Side-chain edits in a minibinder against a Nocardia RES domain-containing protein

The target is a RES domain-containing protein from Nocardia.

Target sequence: MRFRAAMPNRHGRYPGVSGLVNGLAAAGRLAAPQERFRRIGNDWYQRNLIDPSTVDPRVYDQEAHPGAAAWFKSTAVEMIDRVAGYPEILDPHDVAWTRVVVVSPDTIIYDDPHQVIAVPPPAARRFRAPPLGVEN

Starting binder sequence: MNDRSYSEVRFLSEKGIQTITVDHDEFGALSEEEFEAWLARMAAKYGLPKRAILAFRHFWLDVKAQQ

Modelled complex:
């Protein structure tokens, strides 16, 4: 399960809803209650969800894994439940988002008890190849 | 475990924010002609801004690419 942008960014990727809210924060567009929720929510995920890049430093490398993205396992109920406030911030800012549920993501390159990282099919990447090529 | 892949799509329309549920097997099976007809019906029903039209086209292409 993934909660993501409805449109790809300039690099051809679909940011998660937390990334979209972080983008609004960076642009100075969040009200004080929204900024408080973002900080509390981001801190909770930092403490409770493994960052895959600490296990595999190349997991998000755009040359190795173009468009790699995290998917919650359906059993990660608490991780999924805590997402709800992020879309509630996006709606009043007219930022479109989608909840995507798949039986199985395509190419899985990382797996832990709560999530997998999967690489999208080449046809999807072909539409929005990263124009800058600046990824680490 | 889910037997089907699906998406809950939230989009802005002339009638306000809308949510639809799209089954991936059914949506990915649309030909380009069938998808364009579906998109035209959505635009007529809700009034879609250009962003929503582009988002639905990207979404259809992504779903097709996933088989």
């Amino acid at each position: 399960m993934r909660f993501r942008a409805a449109m790809p960014n300039r690099h051809g990727r679909y940011p998660g809803v937390s990334g979209l809210v972080n983008g609004l924060a960076a642009a100075g567009r969040l009200a004080a209650p929204q900024e408080r929720f973002r900080r509390i929510g981001n801190d909770w995920y930092q403490r409770n969800l493994i960052d895959p890049s600490t296990v595999d430093p190349r997991v998000y490398d755009q040359e190795a894994h173009p468009g790699a993205a995290a998917w919650f396992k359906s059993t990660a109920v608490e991780m999924i439940d805590r997402v709800a406030g992020y879309p509630e911030i996006l709606d009043p800012h007219d930022v479109a988002w989608t909840r995507v549920v798949v039986v199985s993501p395509d190419t899985i390159i990382y797996d832990d008890p709560h999530q997998v990282i999967a690489v999208p099919p080449p046809a999807a990447r072909r539409f929005r190849a990263p124009p800058l090529g600046v990824e680490n | 475990m889910n037997d089907r892949s699906y998406s809950e799509v939230r989009f802005l329309s002339e009638k306000g924010i809308q949510t639809i549920t799209v089954d991936h097997d059914e949506f990915g099976a649309l030909s380009e002609e069938e998808f364009e007809a579906w998109l035209a019906r959505m635009a007529a029903k809700y009034g879609l801004p250009k962003r929503a039209i582009l988002a639905f086209r990207h979404f259809w292409l992504d779903v097709k690419a996933q088989q």

All structures and binding outcomes described here are computed predictions, not measurements.

What does p.Asp62Glu do in the binder's third helix, where Asp62 forms a salt bridge with target Arg4 and both hydrogen-bonds to and rests against target Tyr14? Computed binding goes up sharply, and this variant becomes the baseline, the design to which further edits are made and compared. Glu62 keeps the salt bridge but leaves Tyr14, the binder shifts, and its Arg10 stops packing against target Asp91. The longer acid may reach Arg4 from a more favorable pose.

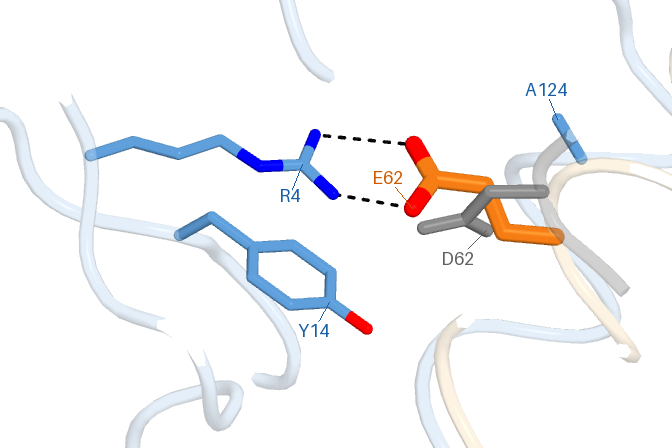
The p.Asp62Glu edit near target Arg4, Tyr14 and Ala124, with the old side chain gray, the new one orange and target residues blue. Dashes in these pictures mark polar contacts in a single prediction; some don't hold up in repeat predictions, and the text doesn't count them.

Binder Ser7, in the first strand, only grazes target Thr98, Arg99 and Val100, so how does p.Ser7Ala fare? It is predicted to be neutral and is not kept. Ala7 still brushes Arg99 and Val100. The pose moves, bringing binder Arg51 against target Ala96 while contacts with target Asp91, Asp94 and Trp97 are lost. The serine hydroxyl appears dispensable.

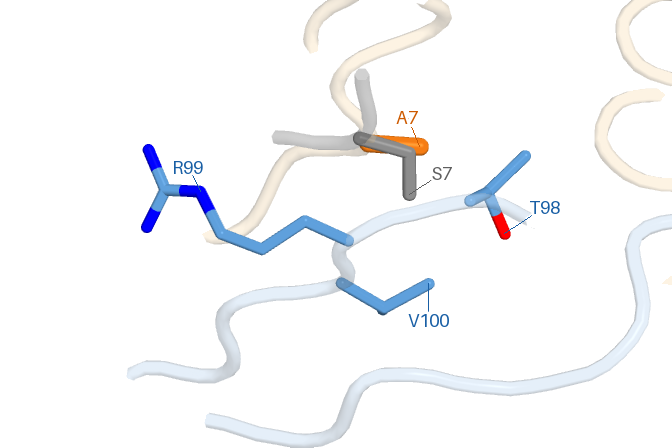
The p.Ser7Ala edit beside target Thr98, Arg99 and Val100.

What follows from pairing p.Tyr6Pro with p.Arg10Met in the first strand? Binder Tyr6 hydrogen-bonds to target Arg99 and meets target Val101 through packing and a backbone hydrogen bond. Binder Arg10 meets target Trp97 in the same two ways and forms a salt bridge with target Asp91. The variant comes out far behind in the prediction, with no reliable placement on the target. Proline lacks an amide hydrogen and may disrupt strand pairing, but either edit could be responsible.

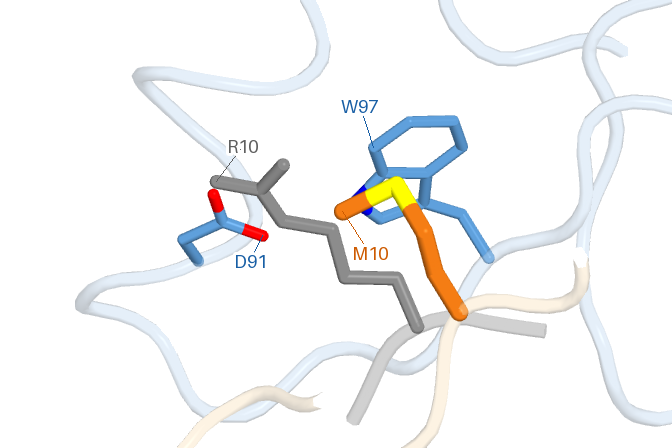
The p.Arg10Met edit, overlaid on the baseline pose, with target Asp91 and Trp97.

How does p.Arg10Leu fare alone, replacing the binder arginine that engages target Asp91 and Trp97? Computed binding drops steeply, and the baseline stands. No trustworthy bound arrangement emerges. Leucine cannot form the salt bridge, but it is unclear whether charge or shape is the cause.

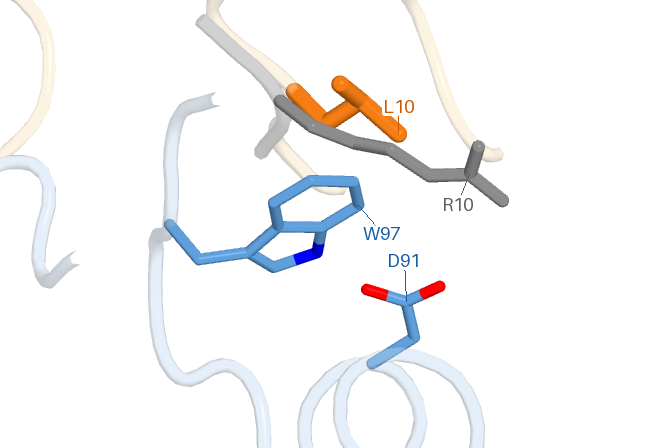
The p.Arg10Leu edit with target Asp91 and Trp97.

What is the effect of p.Ser5Asn, in a binder loop where Ser5 lies against target Val102 and hydrogen-bonds to the backbone of target Val103? The edit is predicted to be strongly deleterious and is dropped. The binder's position becomes uncertain. Asparagine is also polar, but may be too long to make the close approach to the backbone that serine manages.

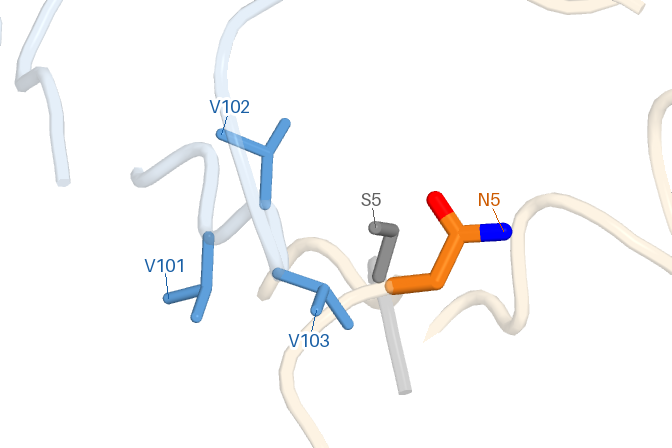
The p.Ser5Asn edit, superimposed on the baseline pose, near target Val101, Val102 and Val103.

What happens when p.Arg51Lys and p.Gln66His enter the third helix together? Binder Arg51 forms a salt bridge with target Asp94 and hydrogen-bonds to its backbone, while binder Gln66 just reaches target Pro121. The pair comes out ahead in the prediction, and both edits join the baseline. Lys51 preserves both links to Asp94, and His66 settles against Pro121 and adds a hydrogen bond to target Asp106. These new contacts offer a plausible explanation, although neither edit is tested alone.

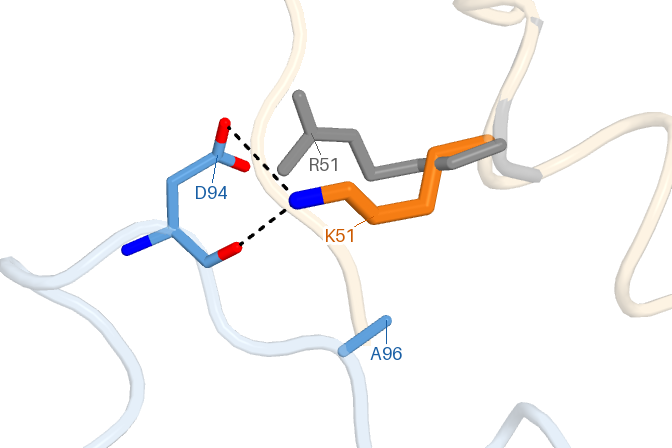
The p.Arg51Lys edit beside target Asp94 and Ala96.

In the third helix, binder His58 lies against target Met7, Pro8 and Ala129 and hydrogen-bonds to the Ala129 backbone, so what does p.His58Val do? It is predicted to destabilize the complex greatly and is set aside. The variant has no dependable pose. A short, branched valine probably cannot cover the surface the ring does, and its side chain offers no hydrogen bond.

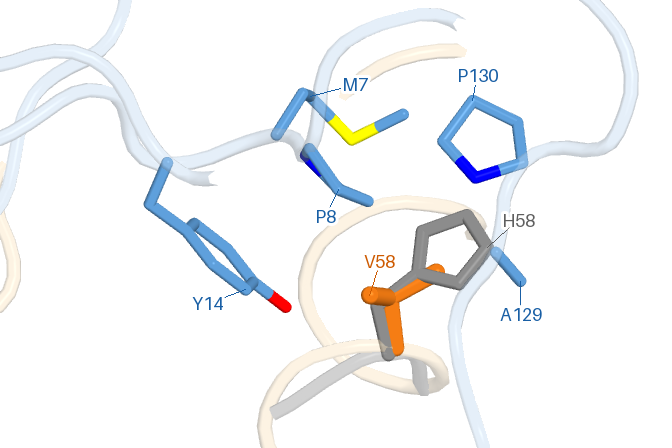
The p.His58Val edit, overlaid on the baseline pose, among target Met7, Pro8, Tyr14, Ala129 and Pro130.

How do p.Ile53Gln and p.His66Arg fare together in the same helix? Binder Ile53 has no lasting contact with the target, while His66 engages target Asp106 and Pro121. Computed binding stays about level, so neither edit is kept. Gln53 likewise finds no steady partner. Arg66 forms a salt bridge with Asp106 and lies along target Pro121 and Ala124, and binder Val9 gains contact with target Thr98. The added contacts bring no evident net benefit.

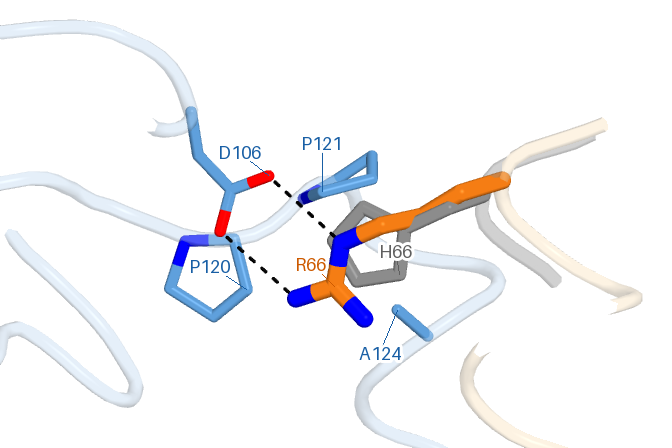
The p.His66Arg edit with target Asp106, Pro120, Pro121 and Ala124.

What comes of combining p.Arg4Lys and p.Tyr6Ile? The binder's own Arg4, in a loop, skims target Val101 and Val103, while its Tyr6 pairs with Val101 and hydrogen-bonds to target Arg99. This variant falls far behind in the prediction and is discarded. Lys4 makes the same faint contacts, and Ile6 retains the packing and backbone bond with Val101 but loses the bond to Arg99. That loss may matter, though the two edits cannot be separated.

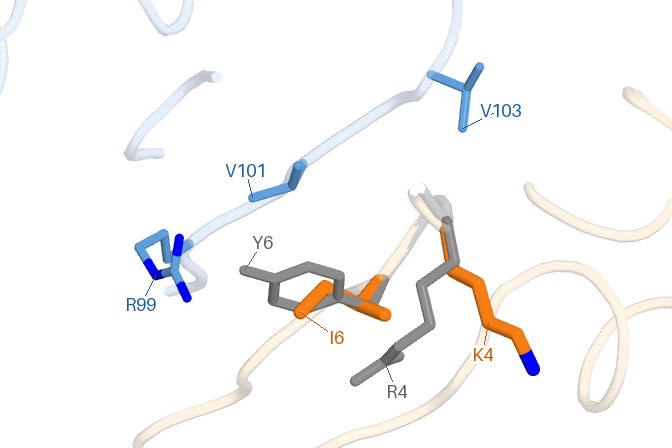
The p.Tyr6Ile and p.Arg4Lys edits near target Arg99, Val101 and Val103.

What about p.Arg4Glu, which reverses the charge of the binder residue lightly touching target Val101 and Val103? Computed binding goes down by a wide margin, leaving the baseline unchanged. The binder cannot be placed with confidence. Such faint contacts do not explain so large an effect, though a longer-range preference for positive charge is possible.

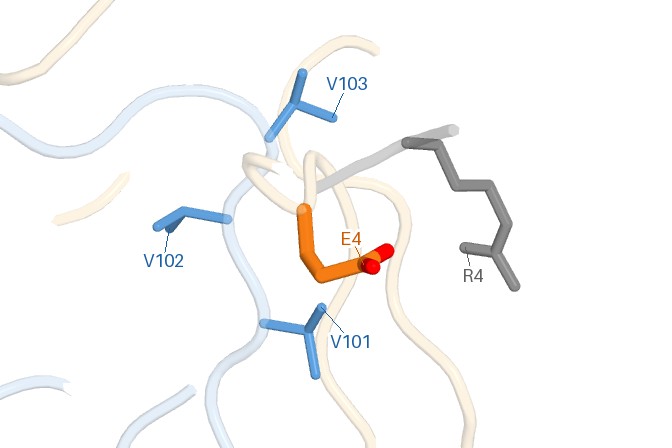
The p.Arg4Glu edit, superimposed on the baseline pose, with target Val101, Val102 and Val103.

Binder Phe59, in the third helix, makes only glancing contact with target Arg4, so how does p.Phe59Leu turn out? It is predicted to stabilize the complex and is carried into the baseline. Leu59 touches Arg4 just as lightly, so the contacts leave the gain unexplained. Leucine may simply suit the helix or the binder's own packing better.

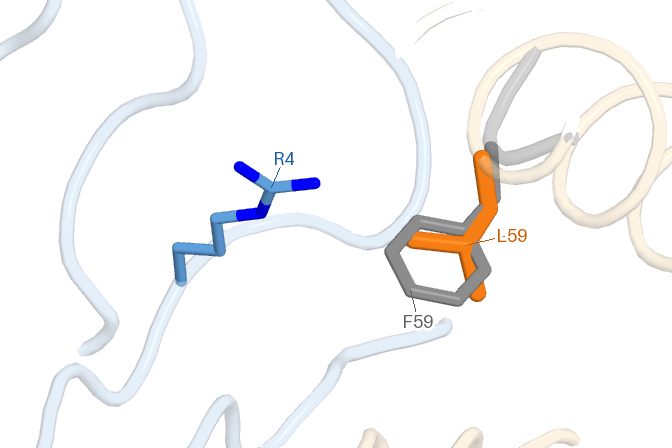
The p.Phe59Leu edit next to target Arg4.

What does p.His66Arg do by itself, where the binder's histidine hydrogen-bonds to target Asp106 and rests on target Pro121? The prediction puts it level with the baseline, and His66 stays. Arg66 makes a salt bridge with Asp106 and maintains the Pro121 contact. Either side chain seems able to serve both partners, with little extra value in a full charge.

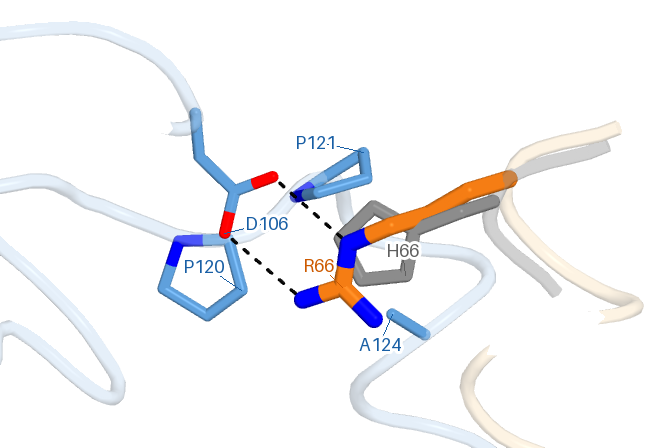
The p.His66Arg edit near target Asp106, Pro120, Pro121 and Ala124.

How does the complex respond to p.Arg10Val in the first strand? Binder Arg10 now packs against target Asp91 and Trp97, with a salt bridge to the former and a backbone hydrogen bond to the latter. The edit is predicted to be neutral and is not adopted. Val10 gives up Asp91 but keeps both interactions with Trp97, suggesting that the salt bridge is optional. Valine's preference for strands may explain the contrast with leucine, although that edit is made on a different baseline.

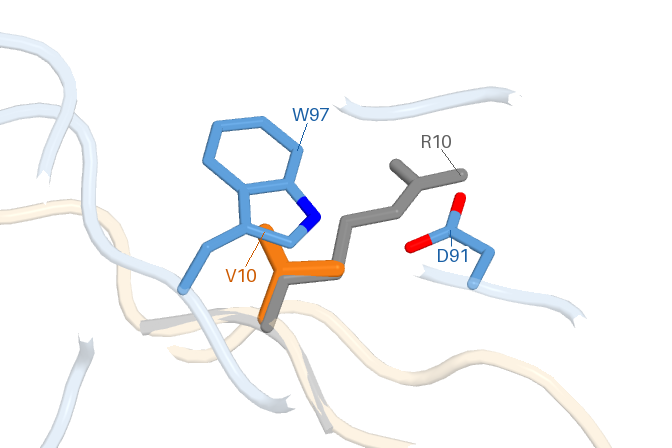
The p.Arg10Val edit beside target Asp91 and Trp97.

With binder Glu62 in the third helix now forming salt bridges to target Arg4 and Arg128, what does p.Glu62Val bring? Computed binding goes down, and glutamate is retained. Val62 rests against target Phe127 instead, a nonpolar contact that apparently cannot replace the charge pairing.

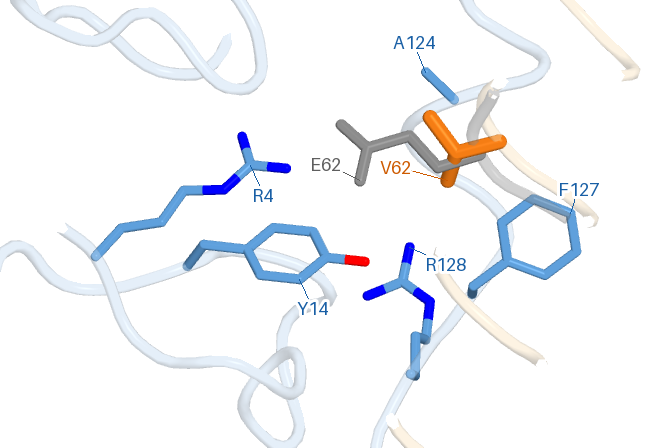
The p.Glu62Val edit among target Arg4, Tyr14, Ala124, Phe127 and Arg128.

What results from p.Phe11Leu together with p.Glu62Met? Binder Phe11, in the first strand, grazes target Ala96, while Glu62 pairs with target Arg4 and Arg128. The variant comes out behind in the prediction and is not kept. Leu11 still grazes Ala96, and Met62 only brushes target Arg4, Tyr14 and Ala124. Loss of the acid is a likely cause, as with valine, though a contribution from Leu11 cannot be excluded.

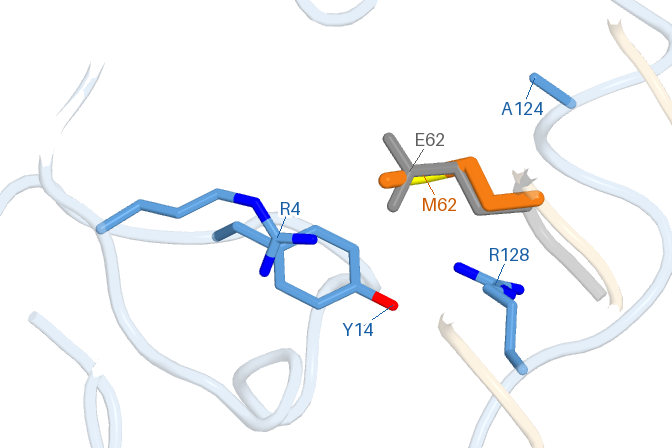
The p.Glu62Met edit with target Arg4, Tyr14, Ala124 and Arg128.

How does p.Ser5Val fare at the binder loop residue that touches target Val102 and hydrogen-bonds to the target's Val103 backbone? It is predicted to be highly deleterious, so serine remains. Val5 still contacts Val102, but the hydrogen bond is gone. Taken with the asparagine variant, this suggests a need for a side chain that is both small and able to hydrogen-bond.

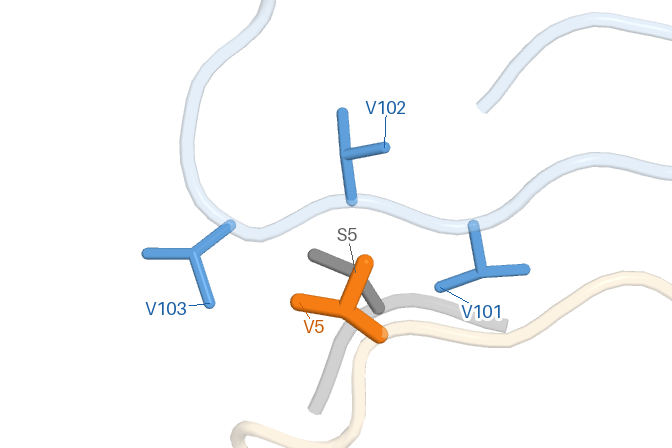
The p.Ser5Val edit beside target Val101, Val102 and Val103.

What does p.Asn2Trp do in the binder's N-terminal loop, where Asn2 loosely touches target Ser74, Val101, Val102 and Val103? Computed binding hardly moves, and the baseline is retained. Trp2 lies against target Met1, Ser74 and Val101. Perhaps the cost of ordering a mobile chain end offsets the extra packing.

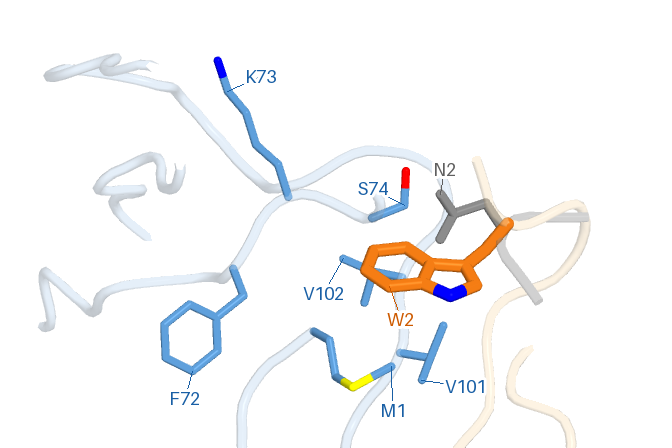
The p.Asn2Trp edit near target Met1, Phe72, Lys73, Ser74, Val101 and Val102.

The best design overall carries p.Arg51Lys, p.Phe59Leu, p.Asp62Glu and p.Gln66His. It comes out far ahead of the start in the prediction, with a confidently modelled interface.

Final binder sequence: MNDRSYSEVRFLSEKGIQTITVDHDEFGALSEEEFEAWLARMAAKYGLPKKAILAFRHLWLEVKAHQ

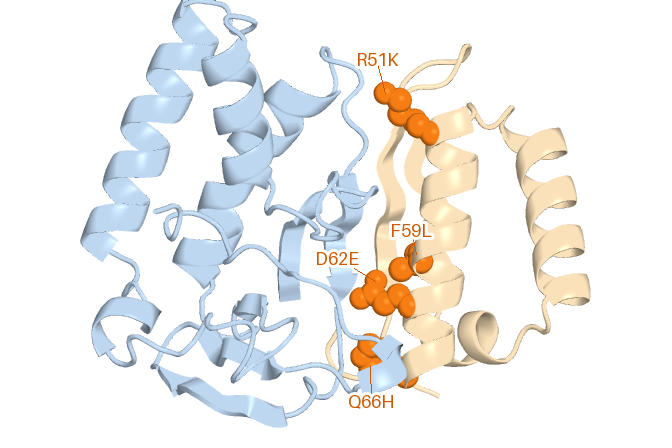
The whole final complex, with the target pale blue, the binder pale orange and side chains that differ from the start as orange spheres.

The predictions favor a binder that pairs a strand with the target's Trp97 to Val101 strand. Binder Ser5 supplies a small hydrogen-bonding group for the target's Val103 backbone, while binder Tyr6 and the unvaried Glu8 both engage target Arg99. Binder position 10 accepts arginine or valine against target Trp97, and positions 2 and 7 tolerate the replacements tried.

Along the binder's third helix, the predictions favor a positive residue at 51 for target Asp94, histidine at 58 against target Met7 and Pro8, and leucine over phenylalanine at 59. Position 62 does best with glutamate, which reaches target Arg4 and Arg128, and position 66 takes histidine or arginine beside target Asp106 and Pro121.

The binder choices to avoid, by these predictions, are glutamate at 4, asparagine or valine at 5, leucine at 10, valine at 58 and a nonpolar residue at 62. Replacing Tyr6 also looks risky, although that evidence comes only from paired edits.